Engineer: What surface of the target does the binder cover?

Analyst: It covers a patch of strands and adjoining loops, with both aromatic and charged side chains, on a MORN repeat variant from Enterobacterales. Every structure and binding effect here is computed rather than measured.

Engineer: The target sequence is: MELYKNSKMDTLYYNDAPACTDEPCSVSISNGIIEVSYIRDGERIKYVGPERSTGHFELTGNDGRNSKATLHRFTDGKVLVGKWMYDNYRGLWHIALNK

The starting nanobody is: QVQLQESGGGLVQPGGSLRLSCAASGFTFKDYSMYWVRQAPEKGLEWVSTIRSDGSKIYYKDSVKGRFTVSRDNAKNTLYLQMNSLKPEDAAQYYCAKAKPAFPFPPIVDEEYLYRGQGTQVTVSS

Modelled complex:
Amino acid sequence: MELYKNSKMDTLYYNDAPACTDEPCSVSISNGIIEVSYIRDGERIKYVGPERSTGHFELTGNDGRNSKATLHRFTDGKVLVGKWMYDNYRGLWHIALNK
Amino acid sequence: QVQLQESGGGLVQPGGSLRLSCAASGFTFKDYSMYWVRQAPEKGLEWVSTIRSDGSKIYYKDSVKGRFTVSRDNAKNTLYLQMNSLKPEDAAQYYCAKAKPAFPFPPIVDEEYLYRGQGTQVTVSS
Repeated sequence: MELYKNSKMDTLYYNDAPACTDEPCSVSISNGIIEVSYIRDGERIKYVGPERSTGHFELTGNDGRNSKATLHRFTDGKVLVGKWMYDNYRGLWHIALNK
Repeated sequence: QVQLQESGGGLVQPGGSLRLSCAASGFTFKDYSMYWVRQAPEKGLEWVSTIRSDGSKIYYKDSVKGRFTVSRDNAKNTLYLQMNSLKPEDAAQYYCAKAKPAFPFPPIVDEEYLYRGQGTQVTVSS
């Protein structure tokens, strides 16, 4: 089990919105399942899914909307990077893993 | 019900200052990020600033950085916007807003995802 409870998330938007950087998040990887979670406005948001191949994760969000993410990590990497989608919004996540 | 009441708008000369206030009720104010958005005549809604629930992160539209300061008083359920060095292009109806829950943290300009008040008018004229 890998647990990175002190991780930081940068969110980029595929529109003219500025990036949101250095936001707290938690990442766990256990038995081929990743969970990325953070608190937004009093609610815990979770994206969970399998490792499809080494360092390639496909996640689904828990908010009842069309929310998904594709995240990648290179071997021994301390960064997850990839796309997210939420309803009709699209963007990029860059997550610095930290225990 | 979410209720937001903006105040503090008015007429100022270029280079002047105004301080806007927003009284919030009908939700647990301290648990939510709050937003300032604005709308000029015949223009769309424009994001201005966002402040996290505990004030720990603050984001500004680039054109207002260094001139505008957002703050909040969670004990008084009040959001503030200090506007300095005002320019004609800042003239707009200013709204205090709350995003709906479980939303990614973008600068939000879509009314479907915002609760907002009636607004307060800022006019800048020479």

Numbering is sequential along each chain, not by an antibody scheme, and residues are the binder's unless called the target's. Does D31H+Y32K loosen the binder's hold?

Analyst: No, the predicted hold is about the same. In CDR1, Lys32 keeps the tyrosine's contact with target Asp41 and adds a hydrogen bond to its backbone, while position 31 stays peripheral. The start remains the reference, the best design so far, on which each step builds.

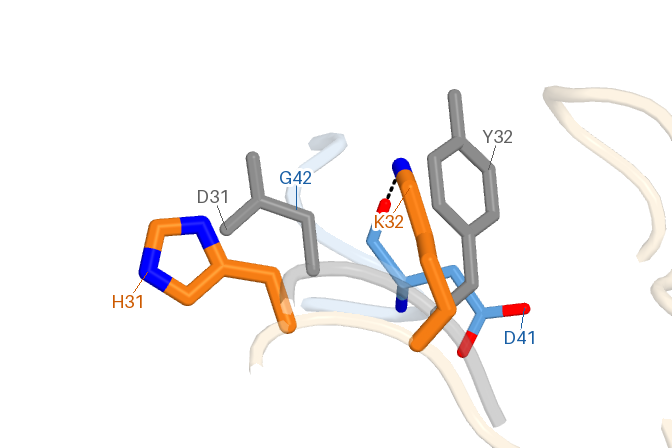
D31H+Y32K near target Asp41 and Gly42, with old side chains gray, new ones orange and target residues blue. Each close-up shows one of several predicted models, with close polar atoms joined by dashes; the description keeps to bonds found in a majority of the models.

Engineer: Suppose Y59K+P101W is introduced. What happens?

Analyst: Binding is predicted to weaken greatly, with no reliable placement of the binder. Tyr59 in CDR2 lies against target Cys20 and hydrogen-bonds to target Glu23, whereas Pro101 in CDR3 hardly engages. Losing the tyrosine is a plausible cause, though tryptophan's bulk could contribute.

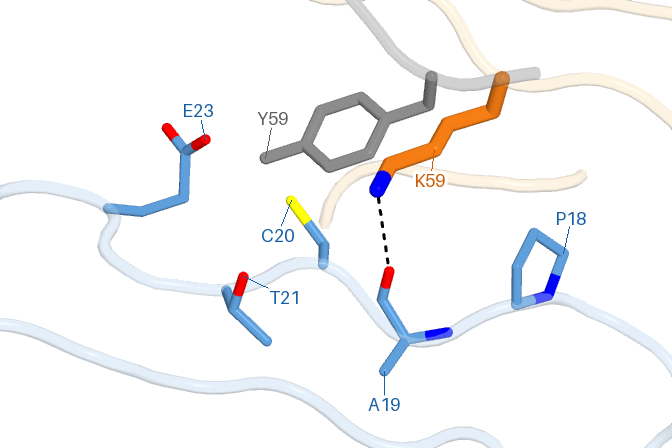
Y59K near target Cys20 and Glu23.

Engineer: Is Y32S+P104F+P107G+D110G stronger or weaker than the reference?

Analyst: Neither, it is predicted to be on par. Position 104 trades target Trp84 and Tyr86 for target Cys20 and Arg40, while Ser32 and Gly107 lose contact area. New contacts from Phe105 to target Tyr13 and Tyr89 may compensate.

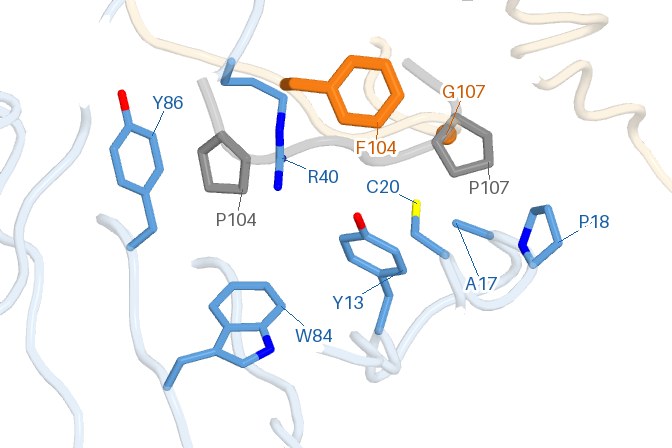
P104F+P107G near target Tyr13, Cys20, Arg40 and Trp84.

Engineer: Does S33L+Y59R+F103V+P106I reduce the hold?

Analyst: Yes, the predicted hold drops sharply, and the pose is uncertain. The mutations remove the Ser33 and Tyr59 hydroxyls that bond to target Asp41 and Glu23, but none can be blamed alone.

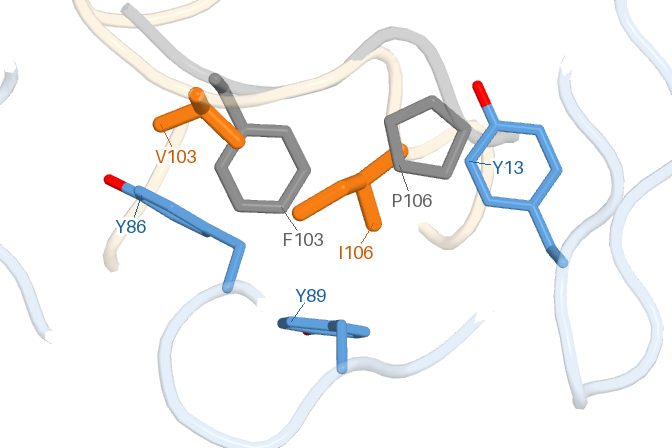
F103V+P106I near target Tyr13, Tyr86 and Tyr89.

Engineer: What happens if A102I+F103I goes in?

Analyst: Binding is expected to weaken. Both original residues only graze target Tyr86, and the variant has no dependable pose, so the contacts don't explain the loss.

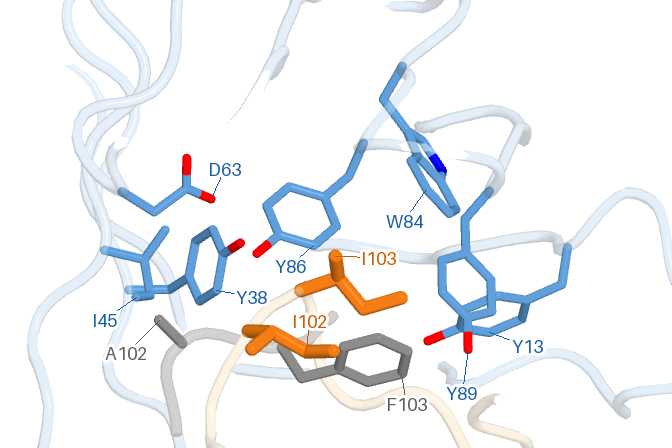
A102I+F103I near target Tyr38, Trp84 and Tyr86.

Engineer: Is P104V+F105Y+P106F+D110I stronger or weaker?

Analyst: Weaker in the prediction, with its placement unresolved. Residues 104 to 106 normally meet target Trp84, Tyr86, Arg40 and Tyr13, and replacing two prolines there may alter the loop's shape.

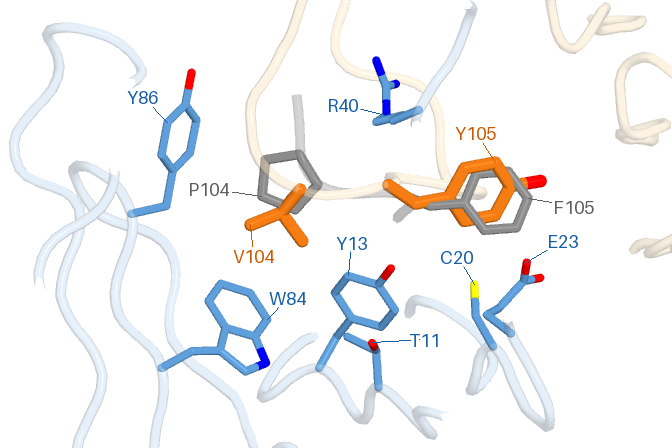
P104V+F105Y near target Tyr13, Arg40 and Trp84.

Engineer: Does P106I+P107L weaken the hold?

Analyst: No, the predicted hold becomes firmer, and this is the new reference. Ile106 makes a backbone hydrogen bond to target Tyr13 and touches target Arg40. Leu107 keeps the proline's contacts and also reaches target Pro18 and Cys20. Replacing proline frees a backbone NH, which may suit these strands. The pose shifts too: Lys61 pairs with target Asp16, and Tyr113 leaves target Asp87 and Tyr89.

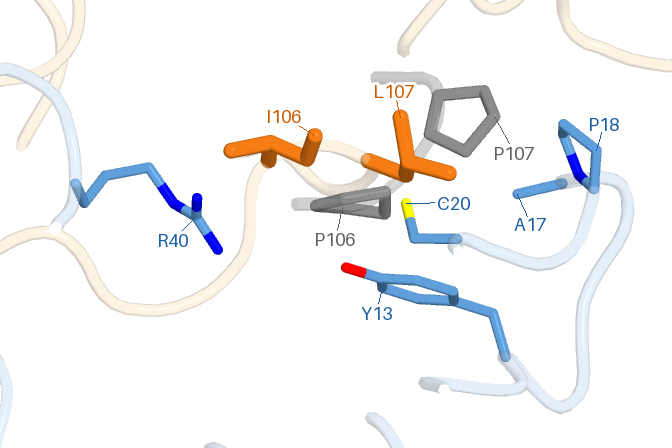
P106I+P107L near target Tyr13, Pro18, Cys20 and Arg40.

Engineer: Suppose D31N+Y113I is added?

Analyst: Little change is predicted, so the reference stays. In this pose Tyr113 only rests against target Arg65, a contact that seems dispensable, and position 31 remains marginal.

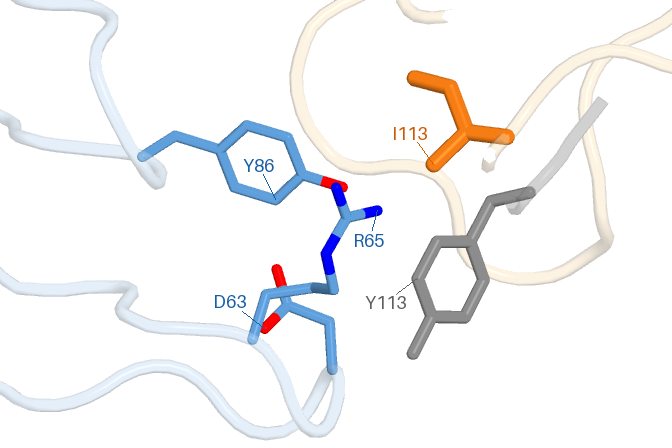
Y113I near target Arg65 and Tyr86.

Engineer: Is Y32Q+K57H+I106G+L107I stronger or weaker?

Analyst: Stronger by prediction, and it becomes the reference. The pose shifts again, and the backbone bond to target Tyr13 passes from position 106 to Ile107, perhaps helped by glycine's flexibility. Gln32 and His57 bond to the backbones of target Asp41 and Asp22, although Lys57's salt bridge to target Glu23 goes. Phe105 now sits among target Tyr47, Trp84 and Trp93. The credit belongs to the set.

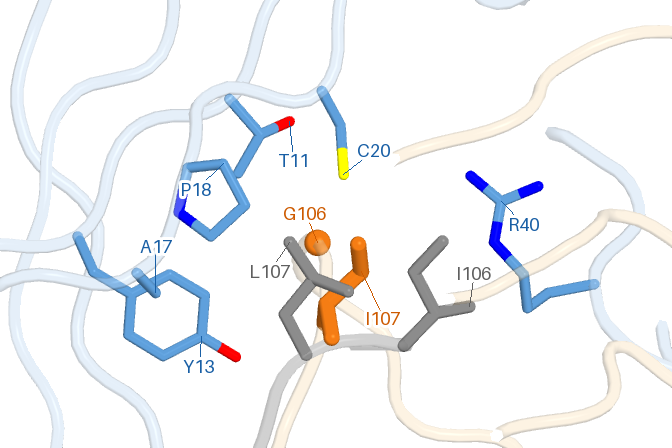
I106G+L107I near target Thr11, Tyr13 and Cys20.

Engineer: Does D110V+Y113A reduce the hold?

Analyst: Yes, the computed hold is greatly reduced. In the current pose Asp110 hydrogen-bonds to target Tyr89, while Tyr113 leans on that ring and bonds to target Asp87. Neither valine nor alanine keeps a steady contact. The earlier tolerance at these positions probably reflects poses in which the mutated residue did less.

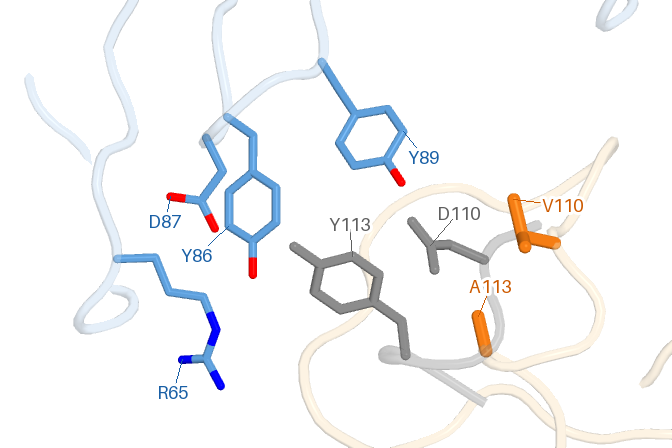
D110V+Y113A near target Asp87 and Tyr89.

Engineer: What would R52W+H57K+A102S+P104L do?

Analyst: Predicted binding falls steeply. Trp52 still reaches target Glu23 but cannot form arginine's salt bridge, though Lys57 supplies one. Leu104 moves to target Glu43 and Ile45, giving up the proline's contacts with target Tyr38, Tyr47 and Tyr86. Leaving that aromatic patch may be part of the cost.

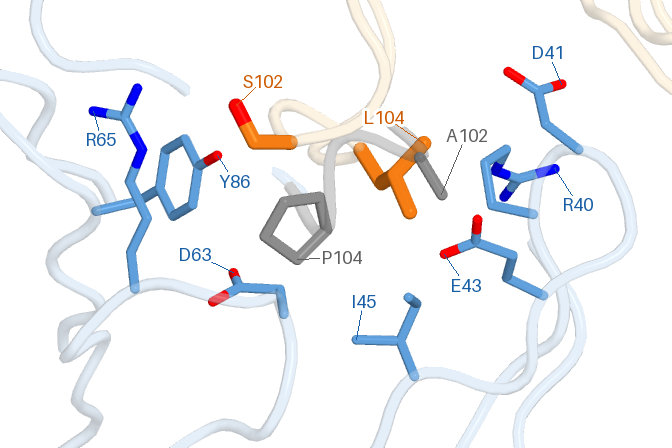
A102S+P104L near target Glu43, Ile45 and Tyr86.

Engineer: Is Y59R+P101A+F103V+G106P stronger or weaker?

Analyst: Far weaker in the prediction, without a trustworthy pose. It removes Tyr59's bond to target Glu23 and the Phe103 ring that meets target Tyr13, Tyr86 and Tyr89. Proline may also constrain the loop.

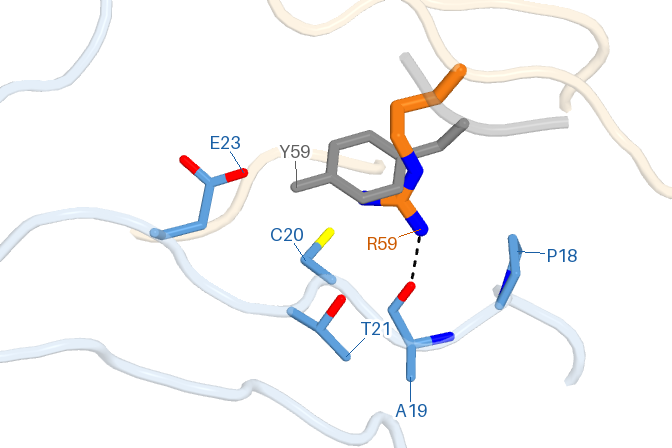
Y59R near target Cys20 and Glu23.

Engineer: Does Q32Y+I107P loosen the hold?

Analyst: Yes, the modelled hold is reduced. Restoring these starting residues removes Gln32's bond to the backbone of target Asp41 and Ile107's backbone bond to target Tyr13. Gly106 takes over the latter, apparently without making up for the losses.

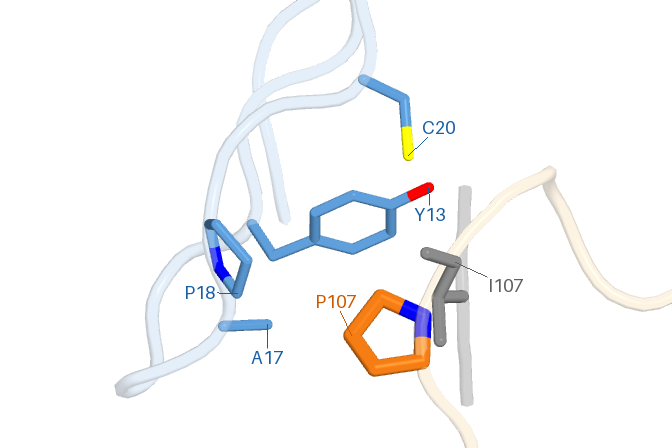
I107P near target Tyr13, Ala17 and Pro18.

Engineer: Suppose D31L+S33Y+H57K+P101Q is introduced?

Analyst: Little change is expected, and it isn't kept. The backbone bonds from positions 31 and 33 to target Gly42 and Asp41 survive the new side chains. Tyr33 bonds to target Glu23 and Gln101 to target Tyr86, perhaps offset by Arg52 and Ala102 leaving target Arg40.

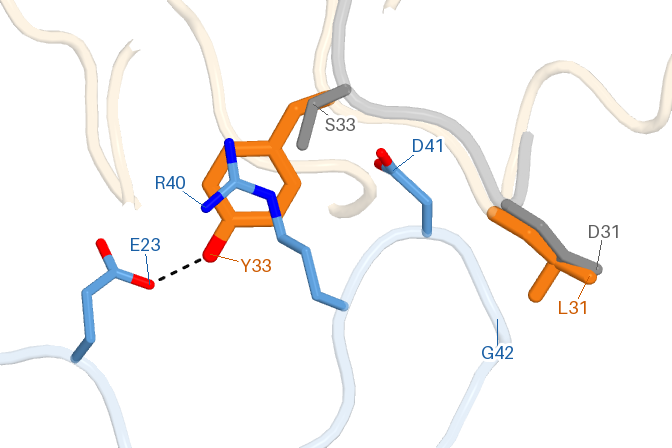
D31L+S33Y near target Glu23, Asp41 and Gly42.

Engineer: Is R52F+H57R+P104L+F105P stronger or weaker?

Analyst: Neither, it is predicted to roughly match the reference, which stays. Phe52 loses the salt bridge to target Glu23, and Tyr59 its hydrogen bond there, so neither seems essential. This time Leu104 stays on aromatics, target Tyr13, Tyr86 and Tyr89, and Pro105 retains target Trp84 and Trp93.

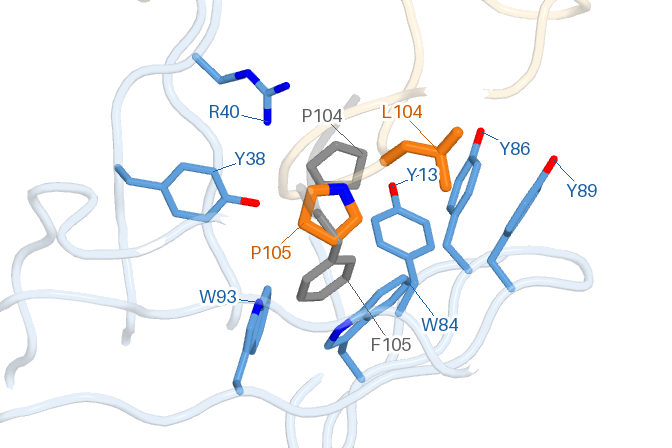
P104L+F105P near target Tyr13, Trp84, Tyr86 and Trp93.

Engineer: Does D31H+S33W+Y59I+G106D reduce the hold?

Analyst: Yes, severely in the prediction, and no clear pose emerges. Tyr59's ring is lost again, and larger residues at 33 and 106 might crowd target Asp41 and Tyr13.

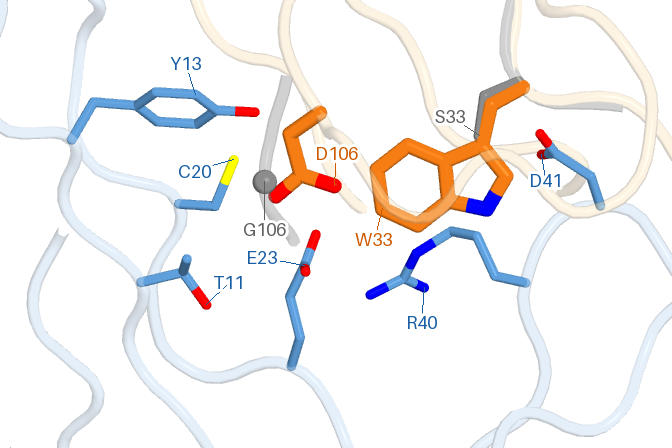
S33W+G106D laid onto the reference pose, near target Thr11, Tyr13 and Asp41.

Engineer: What happens with Q32R+P101R?

Analyst: Binding is predicted to improve, and both mutations are kept. Arg32 replaces a hydrogen bond to the backbone of target Asp41 with a salt bridge. Where Pro101 only skims target Arg65, Arg101 bonds to target Tyr86 and pairs with target Asp87. Matching these acidic loop residues plausibly outweighs the like charge of target Arg65 nearby.

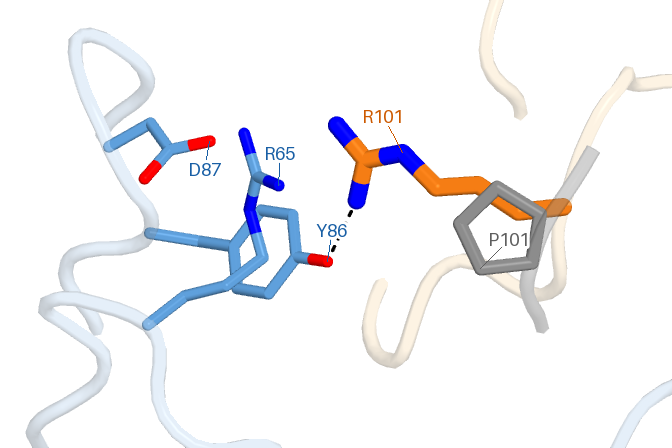
P101R near target Arg65, Tyr86 and Asp87.

Engineer: Which design is best overall?

Analyst: That one, which carries Y32R+K57H+P101R+P106G+P107I relative to the start. It is predicted to bind far better, with a confidently modelled interface. Its sequence is: QVQLQESGGGLVQPGGSLRLSCAASGFTFKDRSMYWVRQAPEKGLEWVSTIRSDGSHIYYKDSVKGRFTVSRDNAKNTLYLQMNSLKPEDAAQYYCAKAKRAFPFGIIVDEEYLYRGQGTQVTVSS

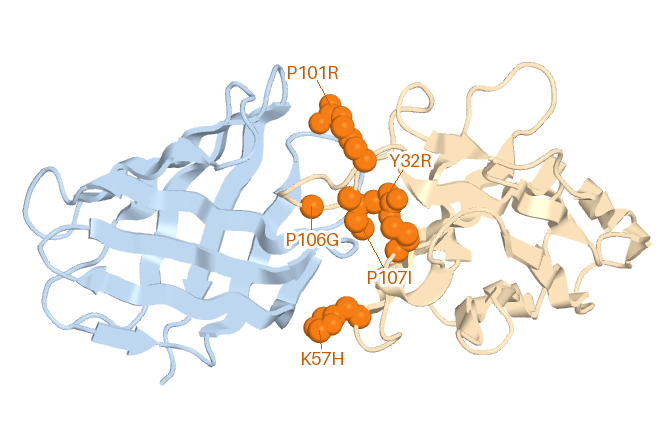
The final complex, with the target pale blue, the binder pale orange and side chains that differ from the start as orange spheres.

Engineer: What does this target want from a binder?

Analyst: The predictions favor arginines at 32 and 101, facing target Asp41 and Asp87. They favor nonpolar residues at 103 to 105 against the target's aromatic patch, followed by a flexible 106 and an aliphatic 107 in place of two prolines. In this pose they also favor keeping Tyr59 against target Cys20 and Glu23, and Asp110 and Tyr113 at target Tyr89.

They disfavor stripping those last two side chains together, and every variant replacing Tyr59 or Phe103 fares worse. Positive charge is no general remedy, since the losing variants include lysine and arginine at 59, beside target Glu23. The mutations all come in groups, so each single-position preference remains an inference.